User: The target is ribosome hibernation promoting factor, which helps bacteria keep idle ribosomes inactive.

Its sequence is: MNLTISGHHLEVTPALREYVLTKLDRVTRHFDQVVDVSVLLTVEKLKEKERRQKAEVNLHVKGKDIFCETSHEDLYAAIDELMDKLDRQVVKHKDRLQDHHHQSPKRLNGDLGEPLS

The starting design, a 73-residue minibinder, is: SEEEEIREEIRKFRQVLIDLMALFRSNMRDAREDYRRSGDRREYIREVRRYIRIFIRLLRQAVQALRNFMASR

This is the structural model for those sequences.
């Protein structure tokens, strides 16, 4: 798994990098189809009192890309929410791939007769 | 200016410390949650030790970077 972490209008410090790595590892540790992960952290310039911290992730798996993004006034909250969203997507995708004994209708032949795998 | 360069480097150091505190707080929260769900005391201690080691390593790197900057002036 190749990981790229980039900052737009912010410096990705070693600690921030480790924060992202640690959270991402917890989401992806049991999902071995991940090819690449790209994380982009952005600080949007604000004319107002409130800063917008944006976090985006693109998870490249075999045959599909999973994209999530969040915004928050606090960068770490944005990252936490991003990882929650990503986790839901990974679980959903993983369940779809591992649901073959629930959707393996070799008994009923209502499955179009072609191998889905 | 040299004064502005010093102020900027101190700002960078402060930002690293803020990020380190966020990292450590988050890691400790995860360790507590894992322990609450598993009850595995041995694994909890291992995680906490790992997270403390990471914190100390990154703090030392930040301090060394500031020392190197100040020594180069």
């Amino acid at each position: 798994m190749n990981l790229t972490i980039s900052g737009h209008h912010l410096e990705v410090t070693p600690a921030l990098r480790e924060y992202v790595l640690t959270k991402l590892d917890r989401v992806t540790r049991h999902f071995d189809q991940v090819v690449d992960v790209s994380v982009l952290l952005t600080v949007e310039k604000l004319k107002e009192k409130e800063r917008r911290q944006k976090a985006e992730v693109n998870l490249h798996v075999k045959g599909k890309d999973i994209f999530c993004e969040t915004s928050h006034e606090d960068l770490y909250a944005a990252i936490d929410e991003l990882m929650d969203k990503l986790d839901r997507q990974v679980v959903k995708h993983k369940d779809r791939l591992q649901d073959h004994h629930h959707q393996s209708p070799k008994r009923l032949n209502g499955d179009l007769g072609e191998p889905l795998s | 200016s040299e004064e502005e360069e010093i102020r900027e480097e101190i700002r960078k150091f402060r930002q690293v410390l803020i990020d380190l505190m966020a990292l450590f707080r988050s890691n400790m929260r995860d360790a507590r949650e894992d322990y609450r769900r598993s009850g595995d005391r041995r694994e909890y201690i291992r995680e906490v030790r790992r997270y403390i080691r990471i914190f100390i390593r990154l703090l030392r790197q930040a301090v060394q970077a500031l020392r190197n900057f100040m020594a180069s002036r």

What is the site like?

Model: The target's site comprises loop residues E11 and T13 and helical residues P14, A15, L16, E18, Y19, T22, K23, R26, Y76 and D80. All structures and binding effects here are computed, not measured. Each mutant is compared with the template, meaning the best design so far.

User: What does A22->Q do in the binder's first helix?

Model: A22 has no assignable contacts, since the starting design cannot be placed reliably on the target. The mutation is predicted to improve binding greatly, and this mutant becomes the template. Q22 rests against target Y76, suggesting that the longer side chain reaches an aromatic surface that alanine cannot.

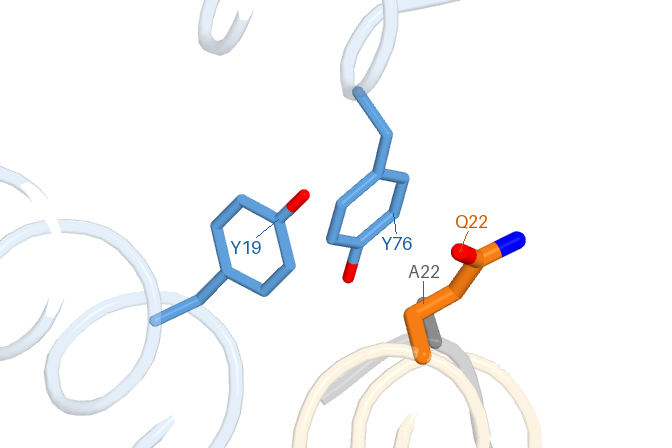
A22->Q is shown with target Y19 and Y76, with the old side chain gray, the new one orange and target residues blue. These views use one predicted model apiece and draw its polar contacts as dashes; only those that persist from model to model count as bonds in the text.

User: What about R37->Q, farther along that helix?

Model: Binder R37 lies near target R26, another positive charge. Replacing it is predicted to weaken binding, so arginine stays. Q37 makes no lasting target contact. Removing a repulsion would ordinarily help, so the contacts don't explain this result.

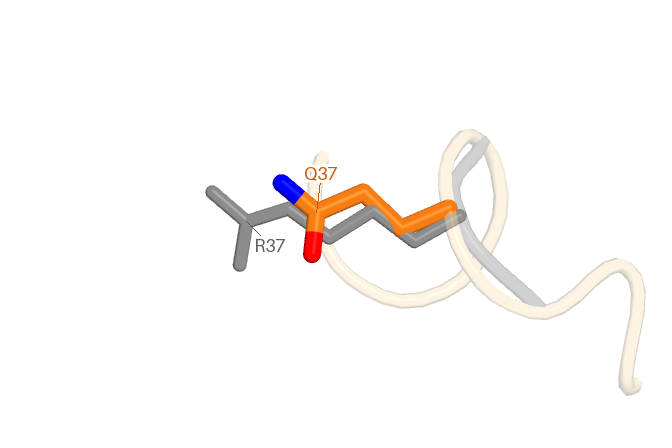
R37->Q is shown with no target residue near enough to draw.

User: And S1->D, in the loop at the binder's start?

Model: S1 has no stable contact with the target. The mutation is predicted to leave binding about the same and is not kept. D1 finds no partner either. Elsewhere, binder R37 leaves target R26 and binder L58 leaves target P14 and A15, with little apparent net effect.

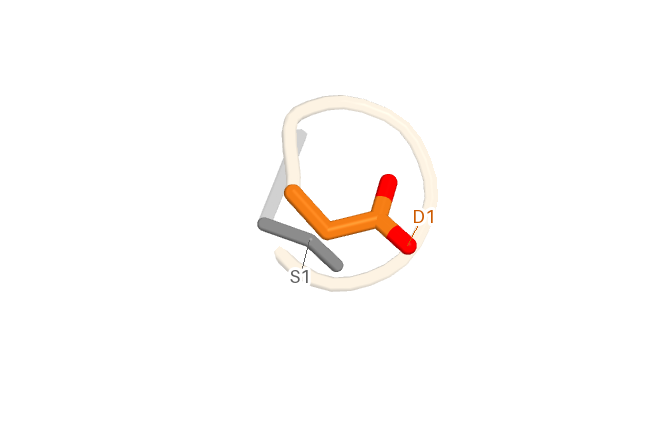
S1->D appears without target residues, none being close enough.

User: How does K12->T fare in the first helix?

Model: Binder K12 only grazes target E11. Threonine is predicted to impair binding severely, and the template stands. The mutant has no dependable placement on the target. Lysine may offer a useful attraction to the acidic E11, though so light a contact hardly explains so large an effect.

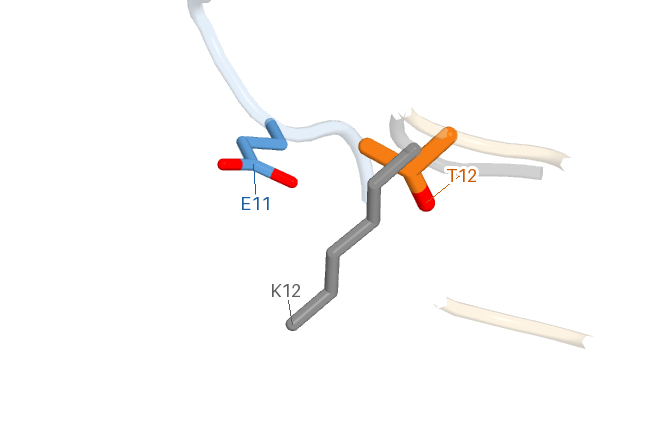
K12->T is shown beside target E11.

User: What happens with D19->Y?

Model: D19, in the binder's first helix, hydrogen-bonds to target T13 and Y76 and sits against A15 and Y76. Tyrosine is predicted to weaken binding greatly, so aspartate stays. No reliable complex emerges. A bulky ring probably cannot reproduce the hydrogen bonds of the compact carboxylate.

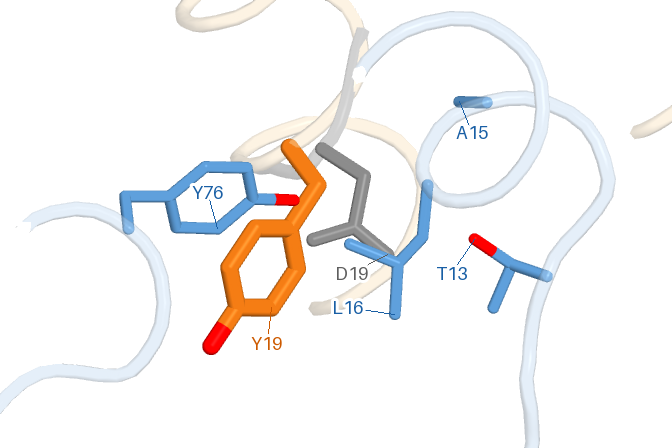
D19->Y is shown with target T13, A15, L16 and Y76.

User: And D30->F, on the same helix?

Model: Binder D30 forms salt bridges with target K23 and R26 and also lies against R26. The mutation is predicted to impair binding sharply and is dropped. The binder's position becomes uncertain, probably because phenylalanine has no charge to pair with this basic patch.

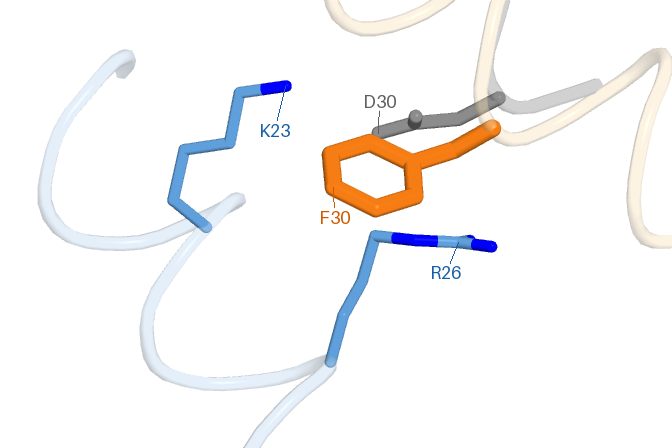
D30->F appears alongside target K23 and R26.

User: What does L58->Y do in the binder's second helix?

Model: L58 touches target P14 and A15. Tyrosine is predicted to weaken binding, so leucine remains. Y58 contacts target P14 and E18 and hydrogen-bonds to E18, but no longer touches A15, while binder I54 loses its contact with E18. The new hydrogen bond apparently fails to repay the lost packing.

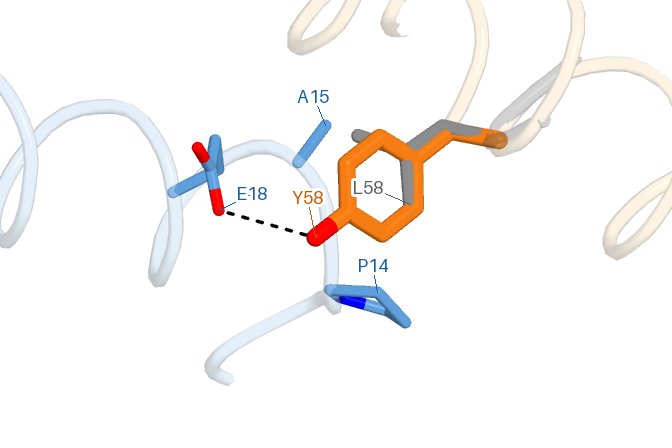
L58->Y is shown with target P14, A15 and E18.

User: Back at binder position 30, what about D30->Q?

Model: The template's aspartate pairs with target K23 and R26. Glutamine is predicted to weaken binding greatly and is not adopted. No trustworthy arrangement of the complex remains. Since a neutral polar side chain fares as poorly as an aromatic one, the negative charge is probably what matters.

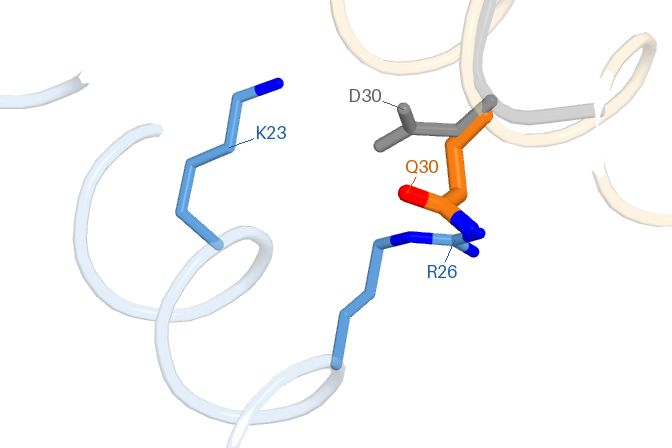
D30->Q is drawn with target K23 and R26.

User: And D34->Q, one helical turn along?

Model: Binder D34 makes a salt bridge with target R26. The mutation is predicted to impair binding, leaving the template unchanged. Q34 has no persistent partner. Binder L23 gains contact with target A15, while binder R37, I54 and L58 part from target R26, E18 and P14, respectively. The lost salt bridge is the likely cause, though it seems less critical than the pairing at binder D30.

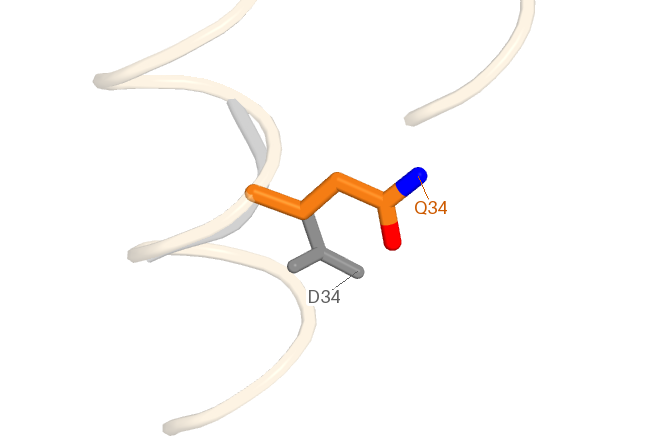
D34->Q is shown with no target residue in drawing range.

User: What follows from R29->E in the first helix?

Model: Binder R29 sits near the similarly charged target K23. Reversing its charge is predicted to impair binding severely, so R29 stays. The mutant cannot be positioned with confidence, which the nearby lysine doesn't explain. One possibility is that glutamate is repelled by target D80, also part of the site.

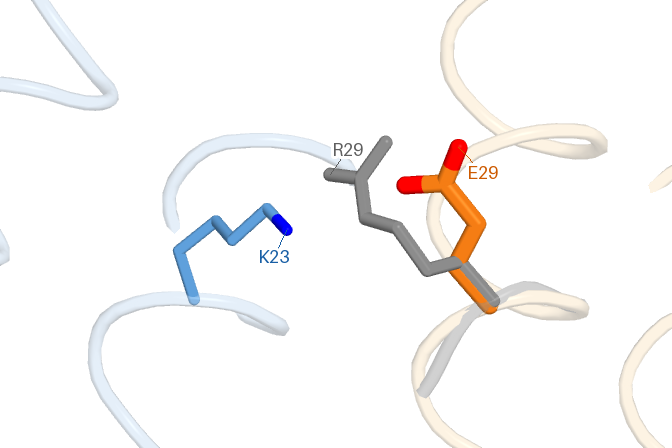
R29->E is shown beside target K23.

User: How about L23->V?

Model: L23, in the binder's first helix, nestles against target E18 and Y19. Valine is predicted to weaken binding greatly and is discarded. No clear binding mode remains. Valine is also hydrophobic, but it is shorter and less suited to helices, so it may lose both reach and helical stability.

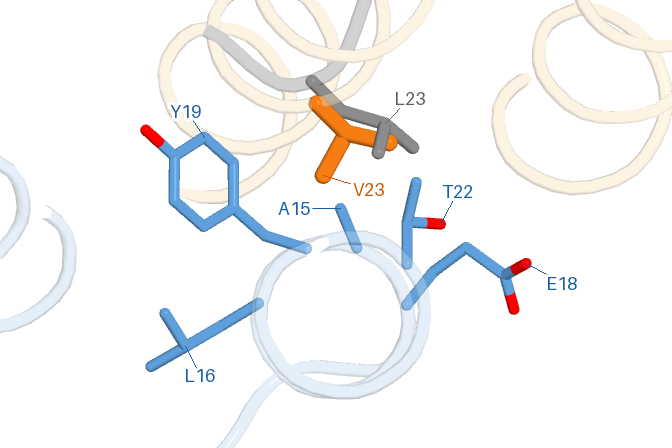
L23->V appears with target A15, L16, E18, Y19 and T22.

User: What does a small polar residue do at binder position 19, with D19->S?

Model: D19 hydrogen-bonds to target T13 and Y76. Serine is predicted to impair binding severely, and the template holds. The complex becomes poorly defined. Serine can form hydrogen bonds, but it is uncharged and may be too short to link those partners.

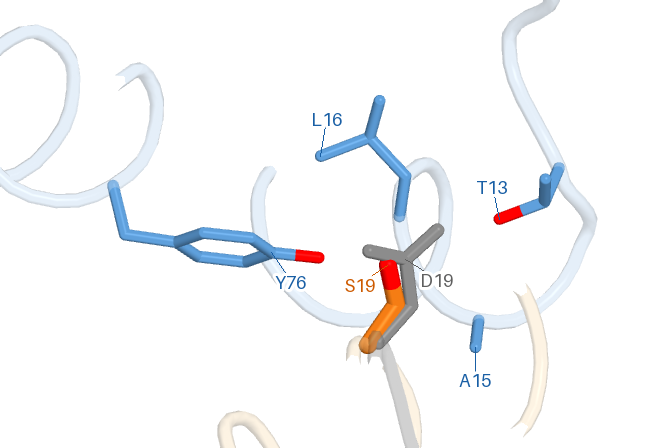
D19->S is drawn with target T13, A15, L16 and Y76.

User: And D19->F?

Model: Besides its hydrogen bonds, binder D19 fits against target A15 and Y76. Phenylalanine is predicted to weaken binding greatly and is not kept. The binder has no convincing placement, plausibly because the ring adds bulk without satisfying the target's hydroxyl groups.

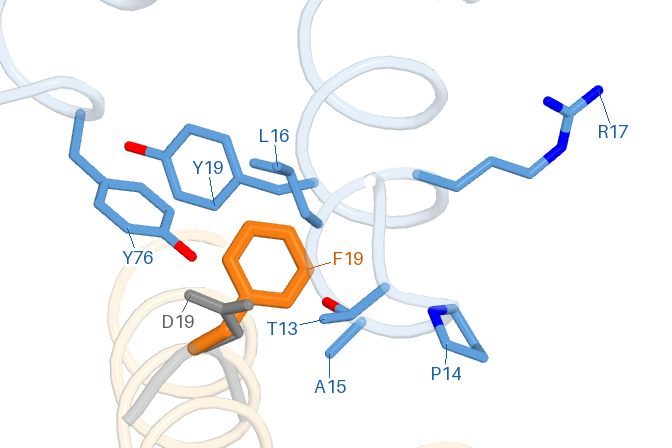
D19->F is shown with target T13, P14, A15, L16, R17, Y19 and Y76.

User: What about a flexible side chain, with D19->M?

Model: This again replaces the binder's link between target T13 and Y76. It is predicted to impair binding sharply, so D19 remains. The mutant's position is unreliable, suggesting that flexibility and hydrophobic surface cannot substitute for a good hydrogen-bond acceptor.

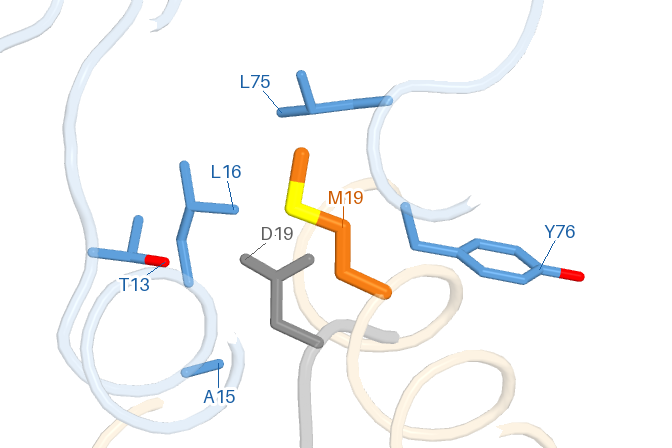
D19->M appears with target T13, A15, L16, L75 and Y76.

User: And D19->P?

Model: The same aspartate, touching target T13, A15 and Y76, gives way to proline. This is predicted to weaken binding greatly, and the template is retained. No well-defined complex results. Proline may distort the helix, but the loss common to all these replacements is the carboxylate, making that the likeliest explanation.

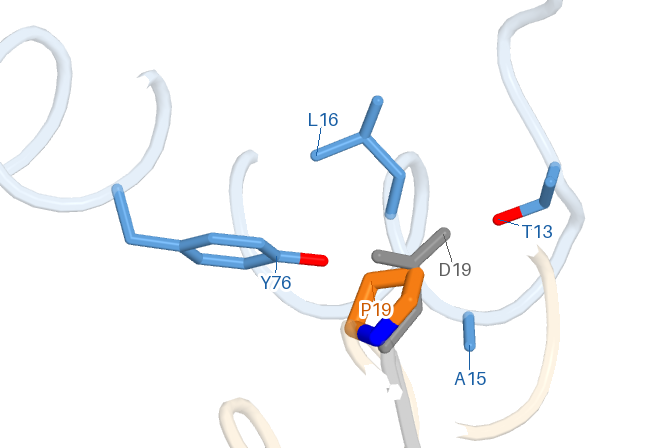
D19->P is shown with target T13, A15, L16 and Y76.

User: What does I54->T do in the second helix?

Model: Binder I54 lies against target E18. Threonine is predicted to strengthen binding, and it joins Q22 in the new template. T54 touches the same glutamate, so the contacts alone don't account for the gain. A smaller, more polar side chain may be a better neighbor for that charged residue.

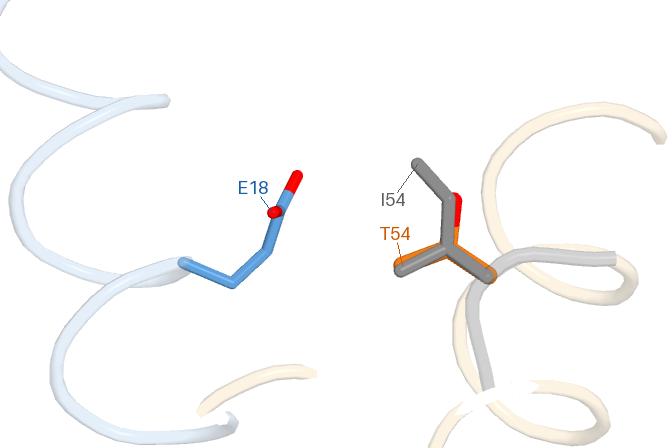
I54->T is shown beside target E18.

User: How does V16->E fare in the first helix?

Model: Binder V16 rests on target T13. Glutamate is predicted to improve binding and is carried forward with Q22 and T54. E16 hydrogen-bonds to target T13 and the backbone of A15, while lying against P14 and A15. The start of a helix exposes backbone NH groups and favors negative charge, which probably suits the carboxylate here.

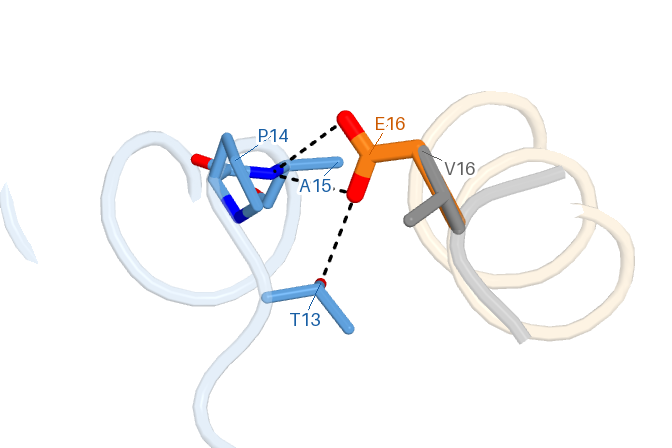
V16->E is drawn with target T13, P14 and A15.

User: And L20->S, a turn farther on?

Model: Binder L20 sits against target A15. Serine is predicted to impair binding severely, so leucine stays. S20 only brushes A15. Binder E16 loses its packing against target A15, and binder T54 parts from target E18. Binder R57 gains a salt bridge with target E18 and binder L58 meets target P14, but these apparently cannot replace the hydrophobic fit around A15.

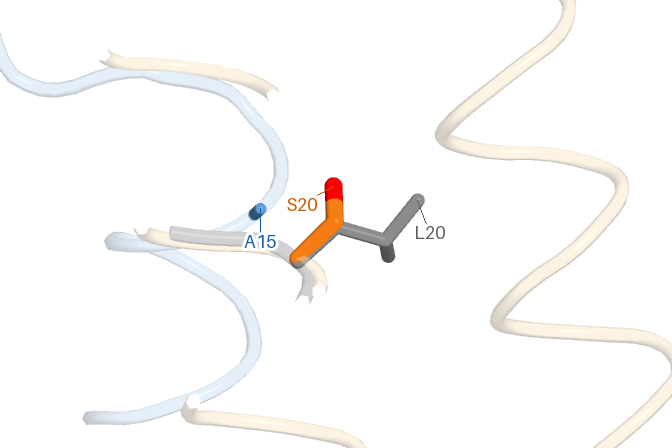
L20->S is shown beside target A15.

User: Which design comes out best overall?

Model: The template carrying A22->Q, I54->T and V16->E does. Together these mutations are predicted to strengthen binding greatly over the start, with a confidently modelled interface.

Its sequence is: SEEEEIREEIRKFRQELIDLMQLFRSNMRDAREDYRRSGDRREYIREVRRYIRTFIRLLRQAVQALRNFMASR

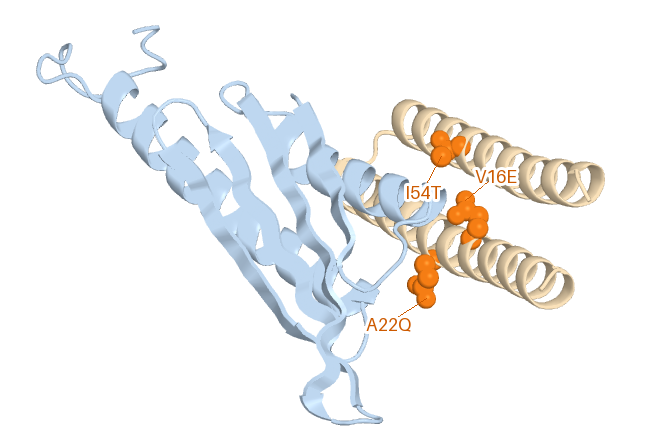
The whole final complex shows the target in pale blue, the binder in pale orange and the side chains that differ from the start as orange spheres.

User: What does this target want from a binder?

Model: The predictions favor an interface carried mainly by the binder's first helix. Toward one end, they favor carboxylates as hydrogen-bond acceptors: binder E16 for target T13 and the A15 backbone, and binder D19 for target T13 and Y76. Nearby, target E11 meets positive side chains, forming a salt bridge with binder R11 and touching binder K12.

In the middle, they favor side chains long enough to pack: binder L20 on target A15, binder L23 on target E18 and Y19, and binder Q22 on target Y76. Binder S26 touches target Y19 and hydrogen-bonds to K23, though no mutant tests it.

Farther along, they favor complementary charges. Binder D30 pairs with target K23 and R26, binder D34 with target R26, and binder R29 with target D80. On the second helix, binder T54 and L58 both rest on target E18, and are preferred to isoleucine and tyrosine, respectively.

The predictions argue against replacing binder D19, neutralizing D30 or D34, or shortening L20 or L23. They also caution against removing the positive charges of binder K12, R29 or R37 merely because a contact looks faint or repulsive, and against trading existing packing for a new polar bond.